# Fitting a nanobody to an acyl carrier protein

A serine at the tip of a helix is the signature of an acyl carrier protein, the attachment point for the arm that holds its cargo. Our target is one such protein from Streptomyces, and our binder is a nanobody placed over that serine.

Target: MTDQPLVARLEALLRDHFEIAPEAVRPEATFRELEIDSLAMAEILAILEDEDGISLPPTLPGLGGDTTLADGFRIIAEAAAQPQGETAGAAR

Starting nanobody: QVQLVETGGGLVQPGGSLRLSCTASGFTVSDAFMTWYRQAPGKQRELVAVIEPISGRTNYTDSVRGRFTISRDNTKNMVYLQMNSLKPEDTAVYYCNVAGGSSWGQGTQVTVSS

Structure prediction before any mutation:
Amino acid sequence: MTDQPLVARLEALLRDHFEIAPEAVRPEATFRELEIDSLAMAEILAILEDEDGISLPPTLPGLGGDTTLADGFRIIAEAAAQPQGETAGAAR
Amino acid sequence: QVQLVETGGGLVQPGGSLRLSCTASGFTVSDAFMTWYRQAPGKQRELVAVIEPISGRTNYTDSVRGRFTISRDNTKNMVYLQMNSLKPEDTAVYYCNVAGGSSWGQGTQVTVSS
């Protein structure tokens, strides 16, 4: 339905780079449950910036080991789609 | 604007210690994945250590685990890397960075040599 190329990219990174079984990539699982630690998270963000040319803000509120995959992918995708971050709520 | 300034590098003998400092501006370090990277001549930049936002949990690559400690001082908006039991292979330019940002400082040179 709503295809997010970045979400698909993130899922591919989990499968291919971190070798997580596709069945374990569930929206309610947390990054910590999948053993995606803070080193892995930092690496994912660096790959997106380096290989995909994505610009992300320096802080991503709500993103951490206890974040669910659904929330984490949404946080990253929303931040990547809006360079100013907070302007989405106020049309200017 | 995001700015990161690394200091504290130098020449040290094997087995020695150094403490690197990173001064951050334009964002709050406690809200970010703060990282240390290093790059030796002719090699790719490699992630060394990370401290999570909020909780402050830390993690390290295997080559430095047990020898290096990342920490932060939220009141000064600074991040540190304490490096102990230094080895010649730790020789590199060290960079502080923020995960999700593309702002790299000049780095600070660490040279471990007898």
């Amino acid at each position: 339905m709503t295809d997010q190329p970045l979400v698909a990219r993130l899922e591919a990174l989990l499968r291919d780079h971190f070798e997580i079984a596709p069945e374990a990539v569930r929206p309610e699982a947390t990054f910590r449950e999948l053993e995606i630690d803070s080193l892995a998270m930092a690496e994912i963000l660096a790959i997106l910036e380096d290989e995909d040319g994505i610009s992300l803000p320096p802080t991503l509120p709500g993103l951490g080991g206890d974040t669910t995959l659904a929330d984490g992918f949404r946080i990253i995708a929303e931040a990547a789609a809006q360079p100013q971050g907070e302007t989405a709520g106020a049309a200017r | 604007q995001v700015q990161l300034v690394e200091t504290g590098g130098g020449l040290v003998q094997p087995g020695g210690s150094l403490r690197l400092s990173c001064t951050a501006s334009g964002f709050t370090v406690s809200d970010a994945f703060m990282t240390w990277y290093r790059q030796a001549p002719g090699k790719q930049r490699e992630l060394v250590a990370v401290i999570e936002p909020i909780s402050g949990r830390t993690n390290y690559t295997d080559s430095v685990r047990g020898r290096f400690t990342i920490s932060r001082d939220n009141t000064k908006n600074m991040v540190y890397l304490q490096m102990n039991s230094l080895k010649p292979e730790d020789t590199a330019v060290y960079y502080c960075n923020v995960a999700g940002g593309s702002s790299w400082g000049q780095g600070t040179q660490v040279t471990v040599s007898s």

Every structure and binding outcome here is computed, not measured. Numbering runs sequentially along each chain, without an antibody scheme.

Initially, the nanobody's CDR2 loop covers the target's Ser38, the serine in question, and Leu39. CDR1 meets target Met41, Pro58, Thr59 and Leu63, while CDR3 reaches target Ala42, Leu45, Glu49 and Pro58.

Each round edits the baseline, the best design so far, and edits carry forward only where stated. Residues belong to the nanobody unless marked as the target's.

## Round 1

Which way does binding move with Val50 to Gln, Ala99 to Trp and Gly100 to His?

Prediction: Sharply downward.

The variant has no reliable modelled position on the target. Val50 normally lies against target Ser38 and Leu39, and Ala99 against target Ala42 and Leu45, while Gly100 only grazes the surface. All three replacements are larger, so crowding is plausible.

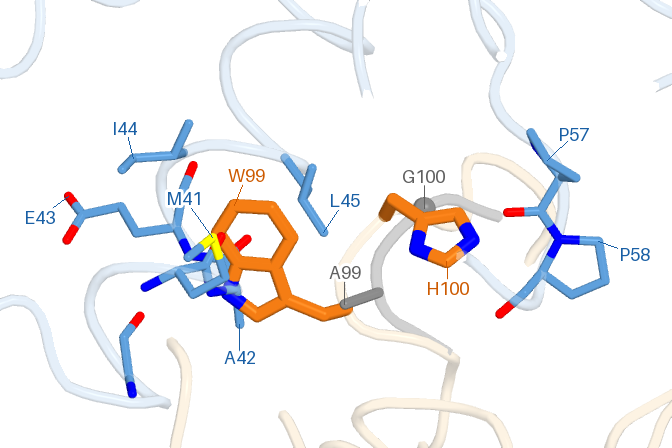
Trp99 and His100, overlaid on the earlier pose near target Ala42, Leu45 and Pro58, with old side chains gray, new ones orange and target residues blue. Only one of the repeated predictions is pictured each time, with dashes for its possible hydrogen bonds; the discussion ignores those that don't recur across predictions.

## Round 2

Is binding worse or better with Ala32 to Val and Ser102 to Arg?

Prediction: Much worse.

Ala32 skims target Pro58 and Thr59, and Ser102 skims target Glu49. Arginine might seem a natural partner for that glutamate, but no dependable complex emerges to show a pairing.

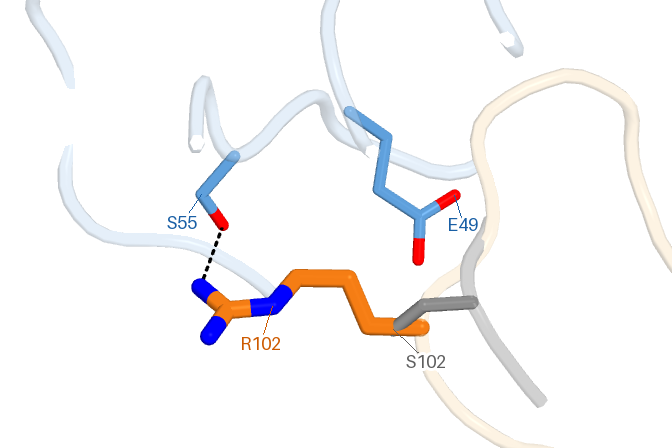
Ser102 to Arg, with target Glu49 and Ser55.

## Round 3

What is the effect of Phe33 to Trp and Asn59 to Ser?

Prediction: Neutral.

The larger CDR1 ring keeps target Met41 and Leu63 and adds target Ser38 and Gly64. Ser59 preserves the hydrogen bond to target Asp37, and Glu52 gains one to target Ser38. The extra contacts bring no clear advantage, so the baseline stands.

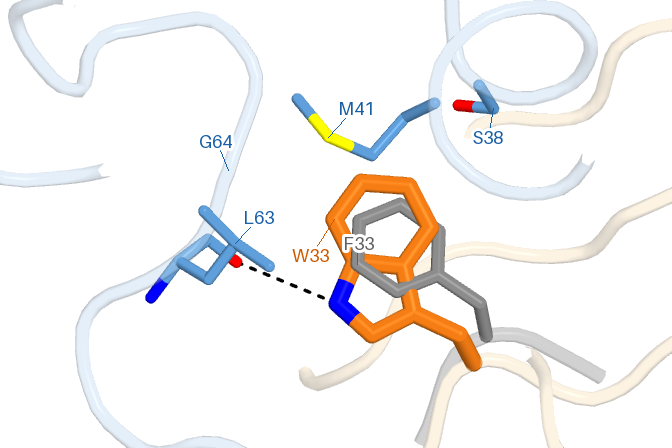
Phe33 to Trp, with target Ser38, Met41, Leu63 and Gly64.

## Round 4

Where does the variant with Ala32 to Met and Phe33 to Met stand against the baseline?

Prediction: Behind it.

Its placement is uncertain. Methionine is hydrophobic but flexible, and may be a poor substitute for a flat ring against target Met41 and Leu63. The added bulk at position 32 could also be responsible.

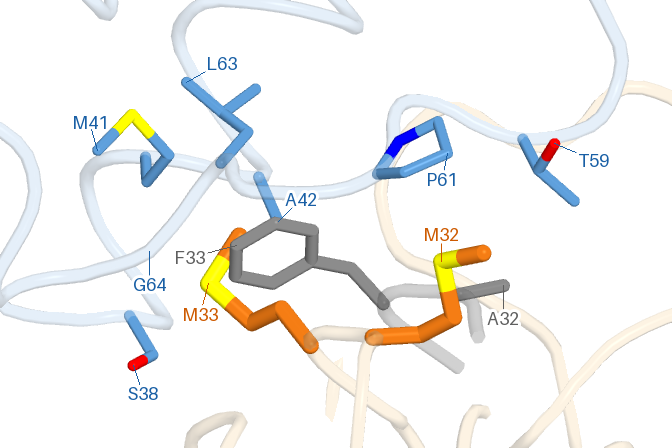
Ala32 and Phe33 to Met, with target Met41, Thr59 and Leu63.

## Round 5

Are Glu52 to Asp and Gly100 to Ala bad news for binding?

Prediction: No, binding rises.

Glu52 simply rests against target Ser38, whereas the shorter Asp52 hydrogen-bonds to it. In CDR3, alanine's methyl group turns a glancing approach into hydrophobic contact with target Leu56. Either could explain the gain, and both enter the baseline.

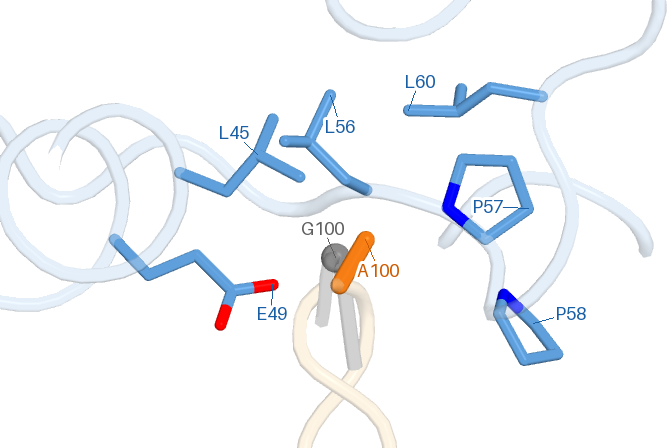
Gly100 to Ala, with target Leu45, Leu56 and Pro58.

## Round 6

How do Pro53 to Asp and Arg57 to Lys change binding?

Prediction: They erode it badly.

No trustworthy arrangement appears. Pro53 hardly meets target Leu63, but its rigidity may shape CDR2. Lysine, meanwhile, retains the positive charge that Arg57 holds near target Arg32.

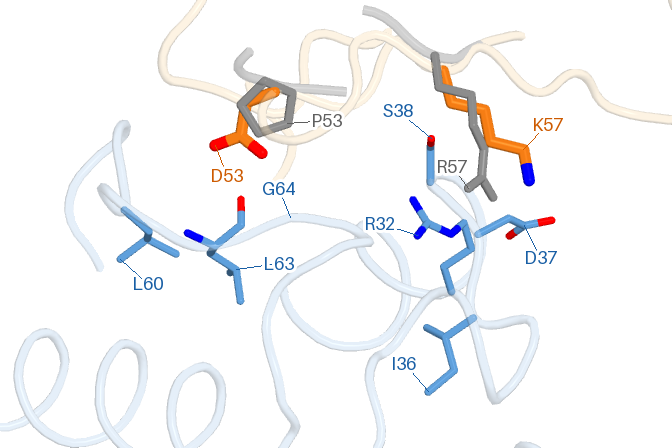
Asp53 and Lys57, overlaid on the earlier pose near target Arg32 and Leu63.

## Round 7

Which way does binding go with Ser30 to Gly and Thr58 to Gln?

Prediction: Upward.

Neither position, in CDR1 or CDR2, touches the target consistently before or after, and Asn59 loses its hydrogen bond to target Asp37. The contacts do not explain this gain. Both edits join the baseline.

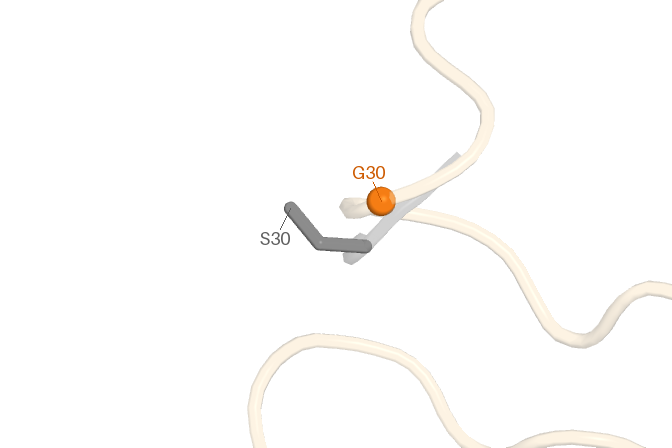
Ser30 to Gly, with no target residue close enough to draw.

## Round 8

Is binding worse or better with Val50 to Ala, Asn59 to Glu and Gly101 to Lys?

Prediction: Better.

Ala50 keeps target Ser38 and Leu39 and adds a hydrogen bond to that serine involving backbone. Glu59 also bonds to it, despite sitting near the like-charged target Asp37. Lys101 trades glycine's backbone bonds with target Glu49 and Leu56 for contact with target Pro58.

Phe33 now reaches target Leu45 and Gly64, while Asp52 loses its bond to target Ser38 and Ala100 leaves target Leu56. A smaller residue 50 may let the surfaces settle closer, though no edit is tested alone. All three carry forward.

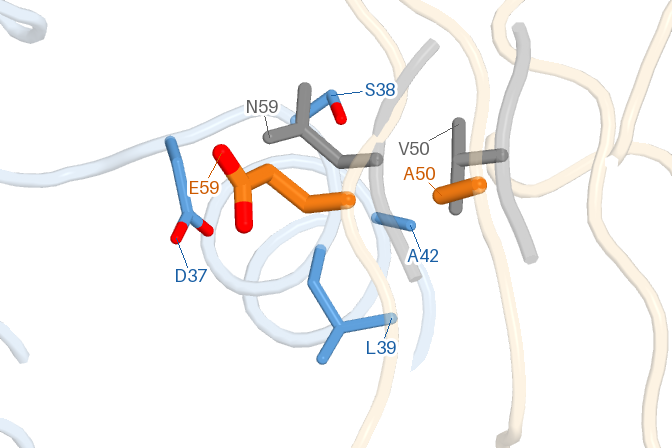
Asn59 to Glu and Val50 to Ala, with target Asp37, Ser38 and Leu39.

## Round 9

In brief, what is the effect of Phe33 to Ile and Ser55 to Arg?

Prediction: Strongly negative.

Ile33 keeps target Ser38 and Met41 but gives up target Leu45, Leu63 and Gly64, probably lacking the ring's reach. Arg55 turns a faint contact with target Asp66 into a salt bridge, but also approaches the positive target Arg32. Ile54 loses target Gly62 and Leu63.

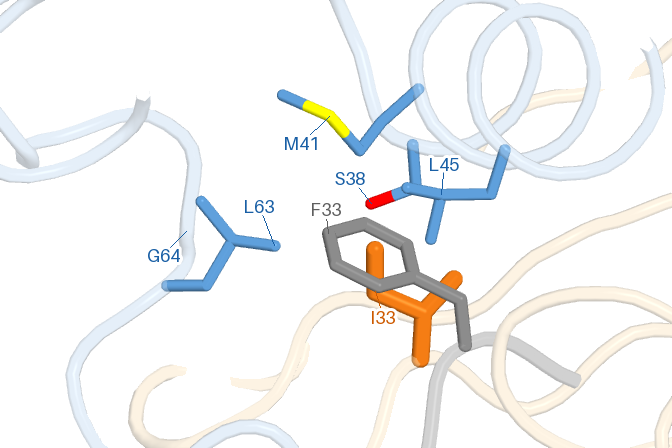
Phe33 to Ile, with target Met41, Leu45 and Leu63.

## Round 10

Where do Asp31 to Phe, Ala50 to Ser and Ala100 to Leu leave the design?

Prediction: Far behind the baseline.

The model cannot place this variant securely. In the baseline, Asp31 touches target Thr59, Ala50 target Ser38 and Leu39, and Ala100 target Pro58. Extra bulk at 31 or 100, or a hydroxyl at 50, could spoil these fits.

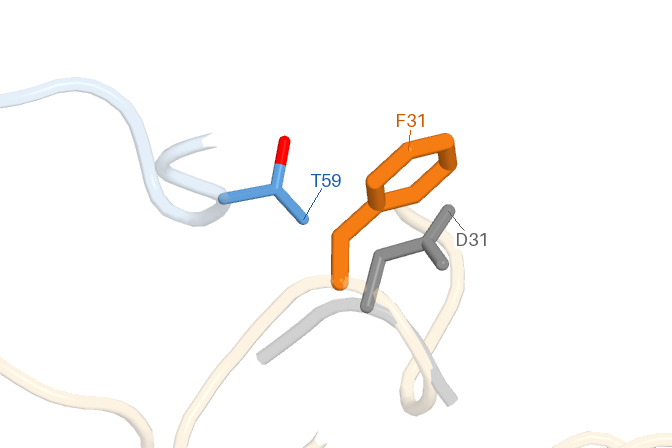
Asp31 to Phe, overlaid on the earlier pose beside target Thr59.

## Round 11

Do Phe33 to Tyr, Asp52 to Ala and Pro53 to Val spell trouble?

Prediction: Yes, binding suffers greatly.

The docking becomes unreliable. Tyrosine brings a hydroxyl to a largely hydrophobic patch, alanine removes the carboxylate of a residue that bonds to the backbone of target Gly65, and valine loosens proline's constraint on CDR2. Any might contribute.

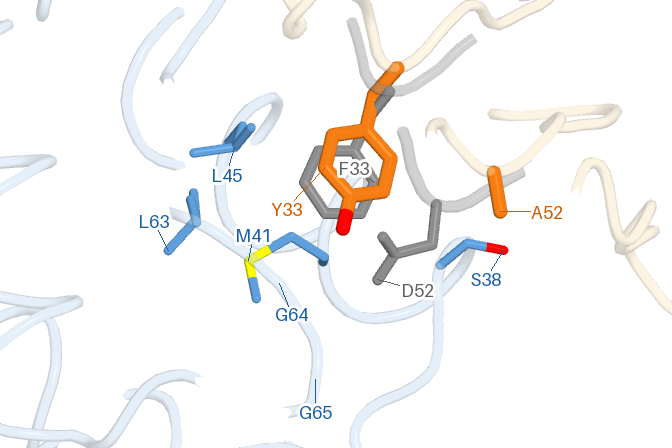
Phe33 to Tyr and Asp52 to Ala, with target Met41, Leu63 and Gly65.

## Round 12

What do Phe33 to Leu and Glu59 to Asn do to binding?

Prediction: They weaken it.

Leu33 picks up target Ala42 but, like isoleucine, misses target Leu45, Leu63 and Gly64. Asn59 removes the like-charge pairing with target Asp37 and still bonds to target Ser38, making the lost ring the likelier cause. Ala50's hydrogen bond and Lys101's contact with target Pro58 also disappear.

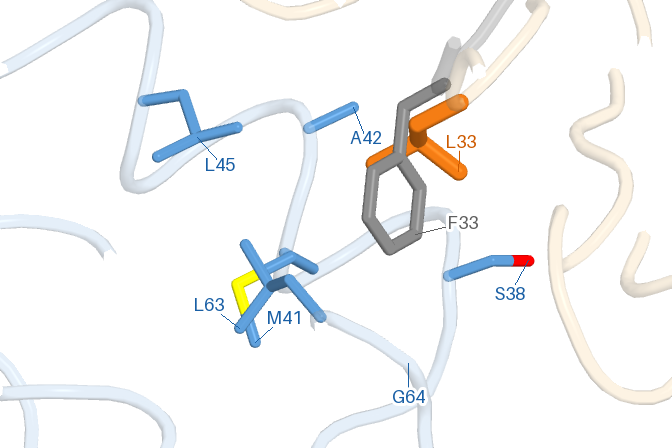
Phe33 to Leu, with target Ala42, Leu45 and Leu63.

## Round 13

In which direction do Arg57 to Met and Ala99 to Gly move binding?

Prediction: Steeply downward.

Met57 still touches target Arg32, now without repulsion, but forfeits the salt bridge to target Asp66 that Arg57 makes in this baseline. Gly99 loses target Ala42 and scarcely reaches target Leu45. Both edits remove interactions, and Phe33, Glu59 and Ala100 lose some too.

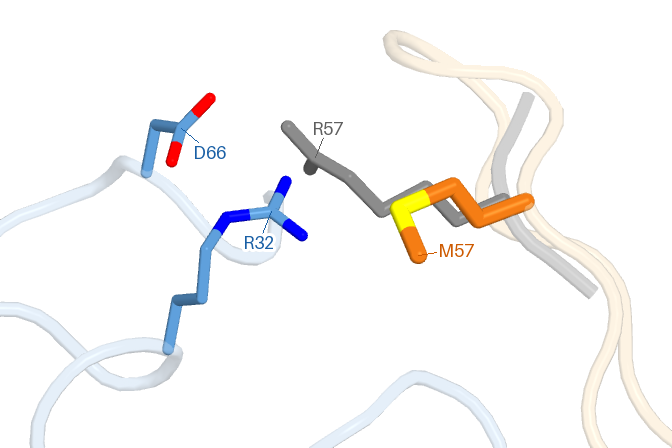
Arg57 to Met, with target Arg32 and Asp66.

## Round 14

Is binding worse or better with Ala50 to Val, Ala100 to Gly and Lys101 to Gly?

Prediction: Far worse.

All three revert to their starting residues. Val50 loses the hydrogen bond to target Ser38, and neither glycine holds target Pro58. Phe33, Asp52 and Ile54 also shed contacts, suggesting a looser fit well beyond CDR3.

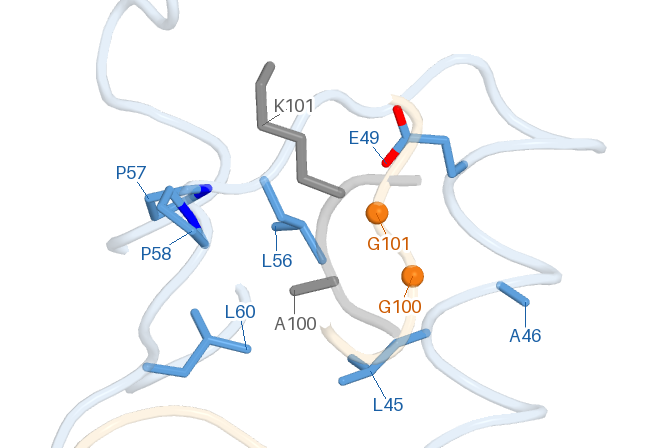
Ala100 and Lys101 to Gly, with target Leu45, Glu49 and Pro58.

## Round 15

Put briefly, what is the effect of Asp31 to Glu and Ile51 to Phe?

Prediction: Very negative.

No convincing complex forms. Glutamate lengthens the acid beside target Thr59. Ile51 only brushes target Ser38, but this position usually faces into the nanobody, where a ring might disturb CDR2.

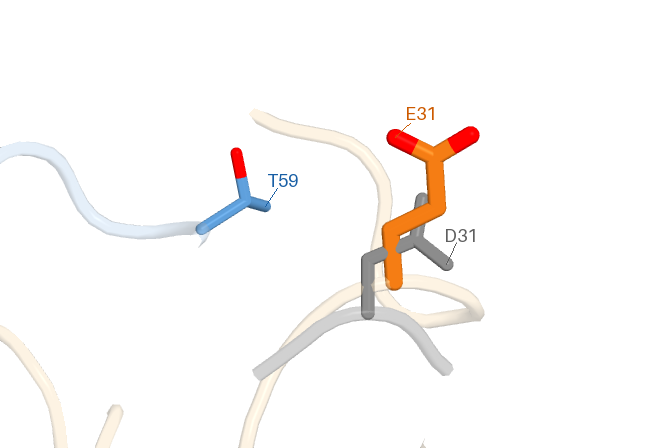
Asp31 to Glu, with target Thr59.

## Round 16

How does the variant with Asp31 to Glu, Ile54 to Thr and Ser102 to Tyr compare with the baseline?

Prediction: It falls far behind.

Glu31 keeps target Thr59, so suspicion falls more on the other edits. The smaller, polar Thr54 gives up isoleucine's snug contact with target Gly62 and Leu63. Tyr102 loses serine's hydrogen bonds to target Glu49, and Arg57's salt bridge goes too.

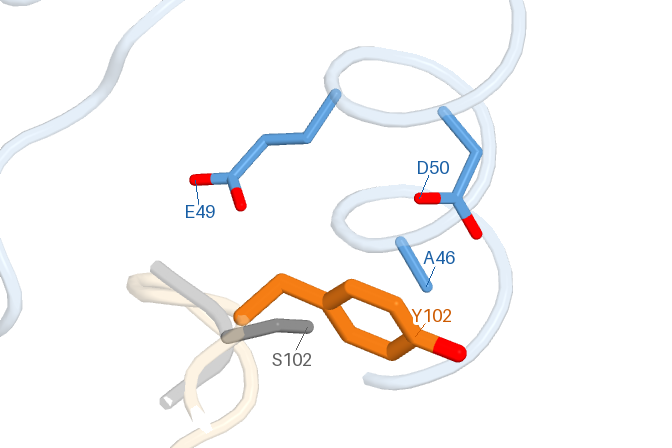
Ser102 to Tyr, with target Ala46, Glu49 and Asp50.

## Round 17

Are Phe33 to Trp and Ala50 to Val bad news for binding?

Prediction: Yes, binding drops heavily.

Both enlarge residues touching target Ser38, and the resulting placement is doubtful. Yet Trp33 and Val50 coexist without penalty in round 3, so tolerance for bulk seems to depend on the surrounding sequence.

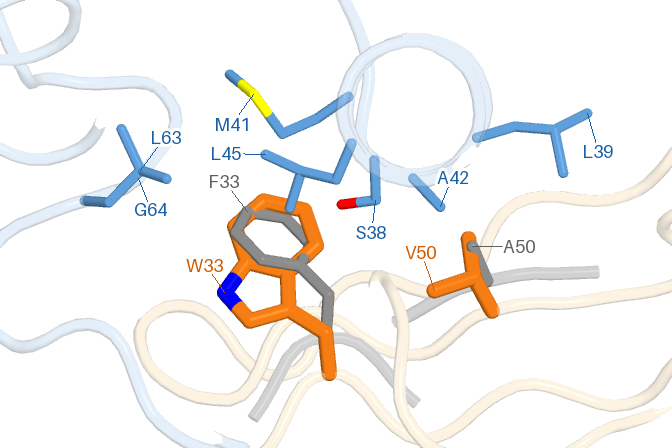
Phe33 to Trp and Ala50 to Val, with target Ser38, Leu39 and Met41.

## Round 18

How do Ile51 to Ser and Ser102 to His change binding?

Prediction: They reduce it.

Ser51, like isoleucine, only grazes target Ser38. His102 gains target Ala46 and keeps the backbone bond to target Glu49, but loses serine's side-chain bond. Lys101 finds a hydrogen bond to target Ser55, while Phe33 slips off target Leu45.

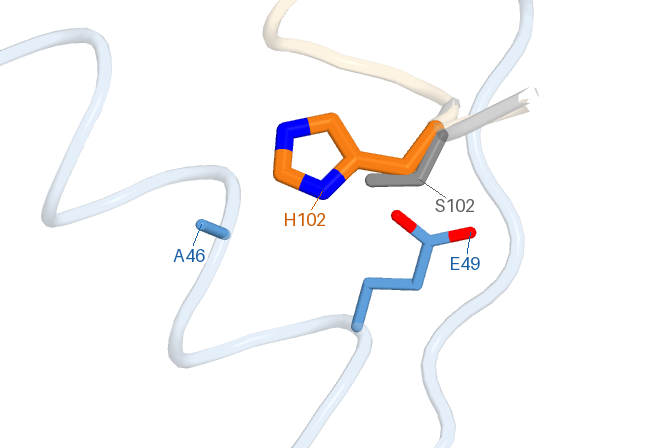
Ser102 to His, with target Ala46 and Glu49.

## Round 19

Which way does binding move with Ala32 to Asp, Ile51 to Phe and Asp52 to Arg?

Prediction: A long way down.

The model finds no dependable fit. Asp32 brings charge near target Pro58, Phe51 adds bulk to CDR2, and a long, positive arginine replaces the short acid against target Gly64 and Gly65. Their effects cannot be separated.

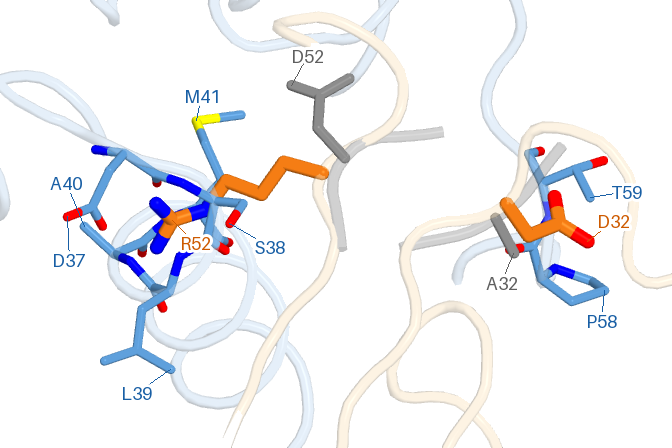
Arg52 and Asp32, overlaid on the earlier pose near target Ser38, Met41 and Pro58.

## What this target wants

The best design comes from round 8, with a confidently modelled interface and far better predicted binding than the start. It carries Gly30, Ala50, Asp52, Gln58, Glu59, Ala100 and Lys101.

Its sequence: QVQLVETGGGLVQPGGSLRLSCTASGFTVGDAFMTWYRQAPGKQRELVAAIDPISGRQEYTDSVRGRFTISRDNTKNMVYLQMNSLKPEDTAVYYCNVAAKSSWGQGTQVTVSS

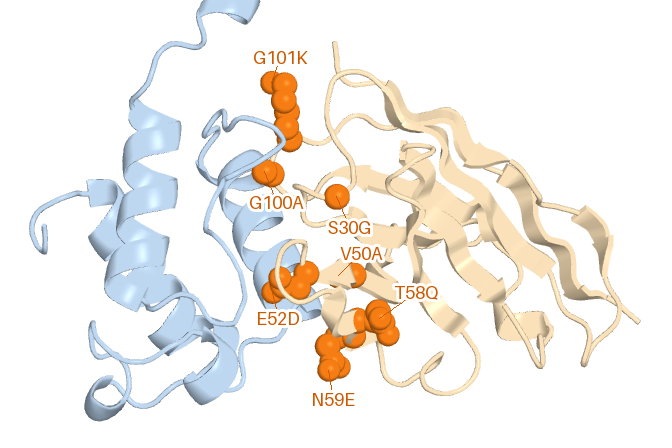
The whole complex, with the target pale blue, the nanobody pale orange and side chains that differ from the start as orange spheres.

Because edits always come in groups, single-position preferences are inferences. The predictions favor a phenylalanine ring at 33, spanning target Met41, Leu45 and Leu63, with hydrophobic Ile54 alongside. They favor small alanines at 50, against target Ser38 and Leu39, at 99, against target Ala42 and Leu45, and at 100, which shares target Pro58 with Lys101, Val2, Phe27 and Val98.

Around these, they favor well-placed polar groups: Asp52 for the backbone of target Gly65, Arg57 for target Asp66, Glu59 for target Ser38 and Ser102 for target Glu49. Nearby like charges appear tolerable at 57 and 59.

The predictions argue against non-aromatic residues at 33, extra bulk at 32, 50 and 102, and either large residues or glycine at 99 and 100. They also suggest leaving Ile51 and Pro53 alone, however little of the target they touch.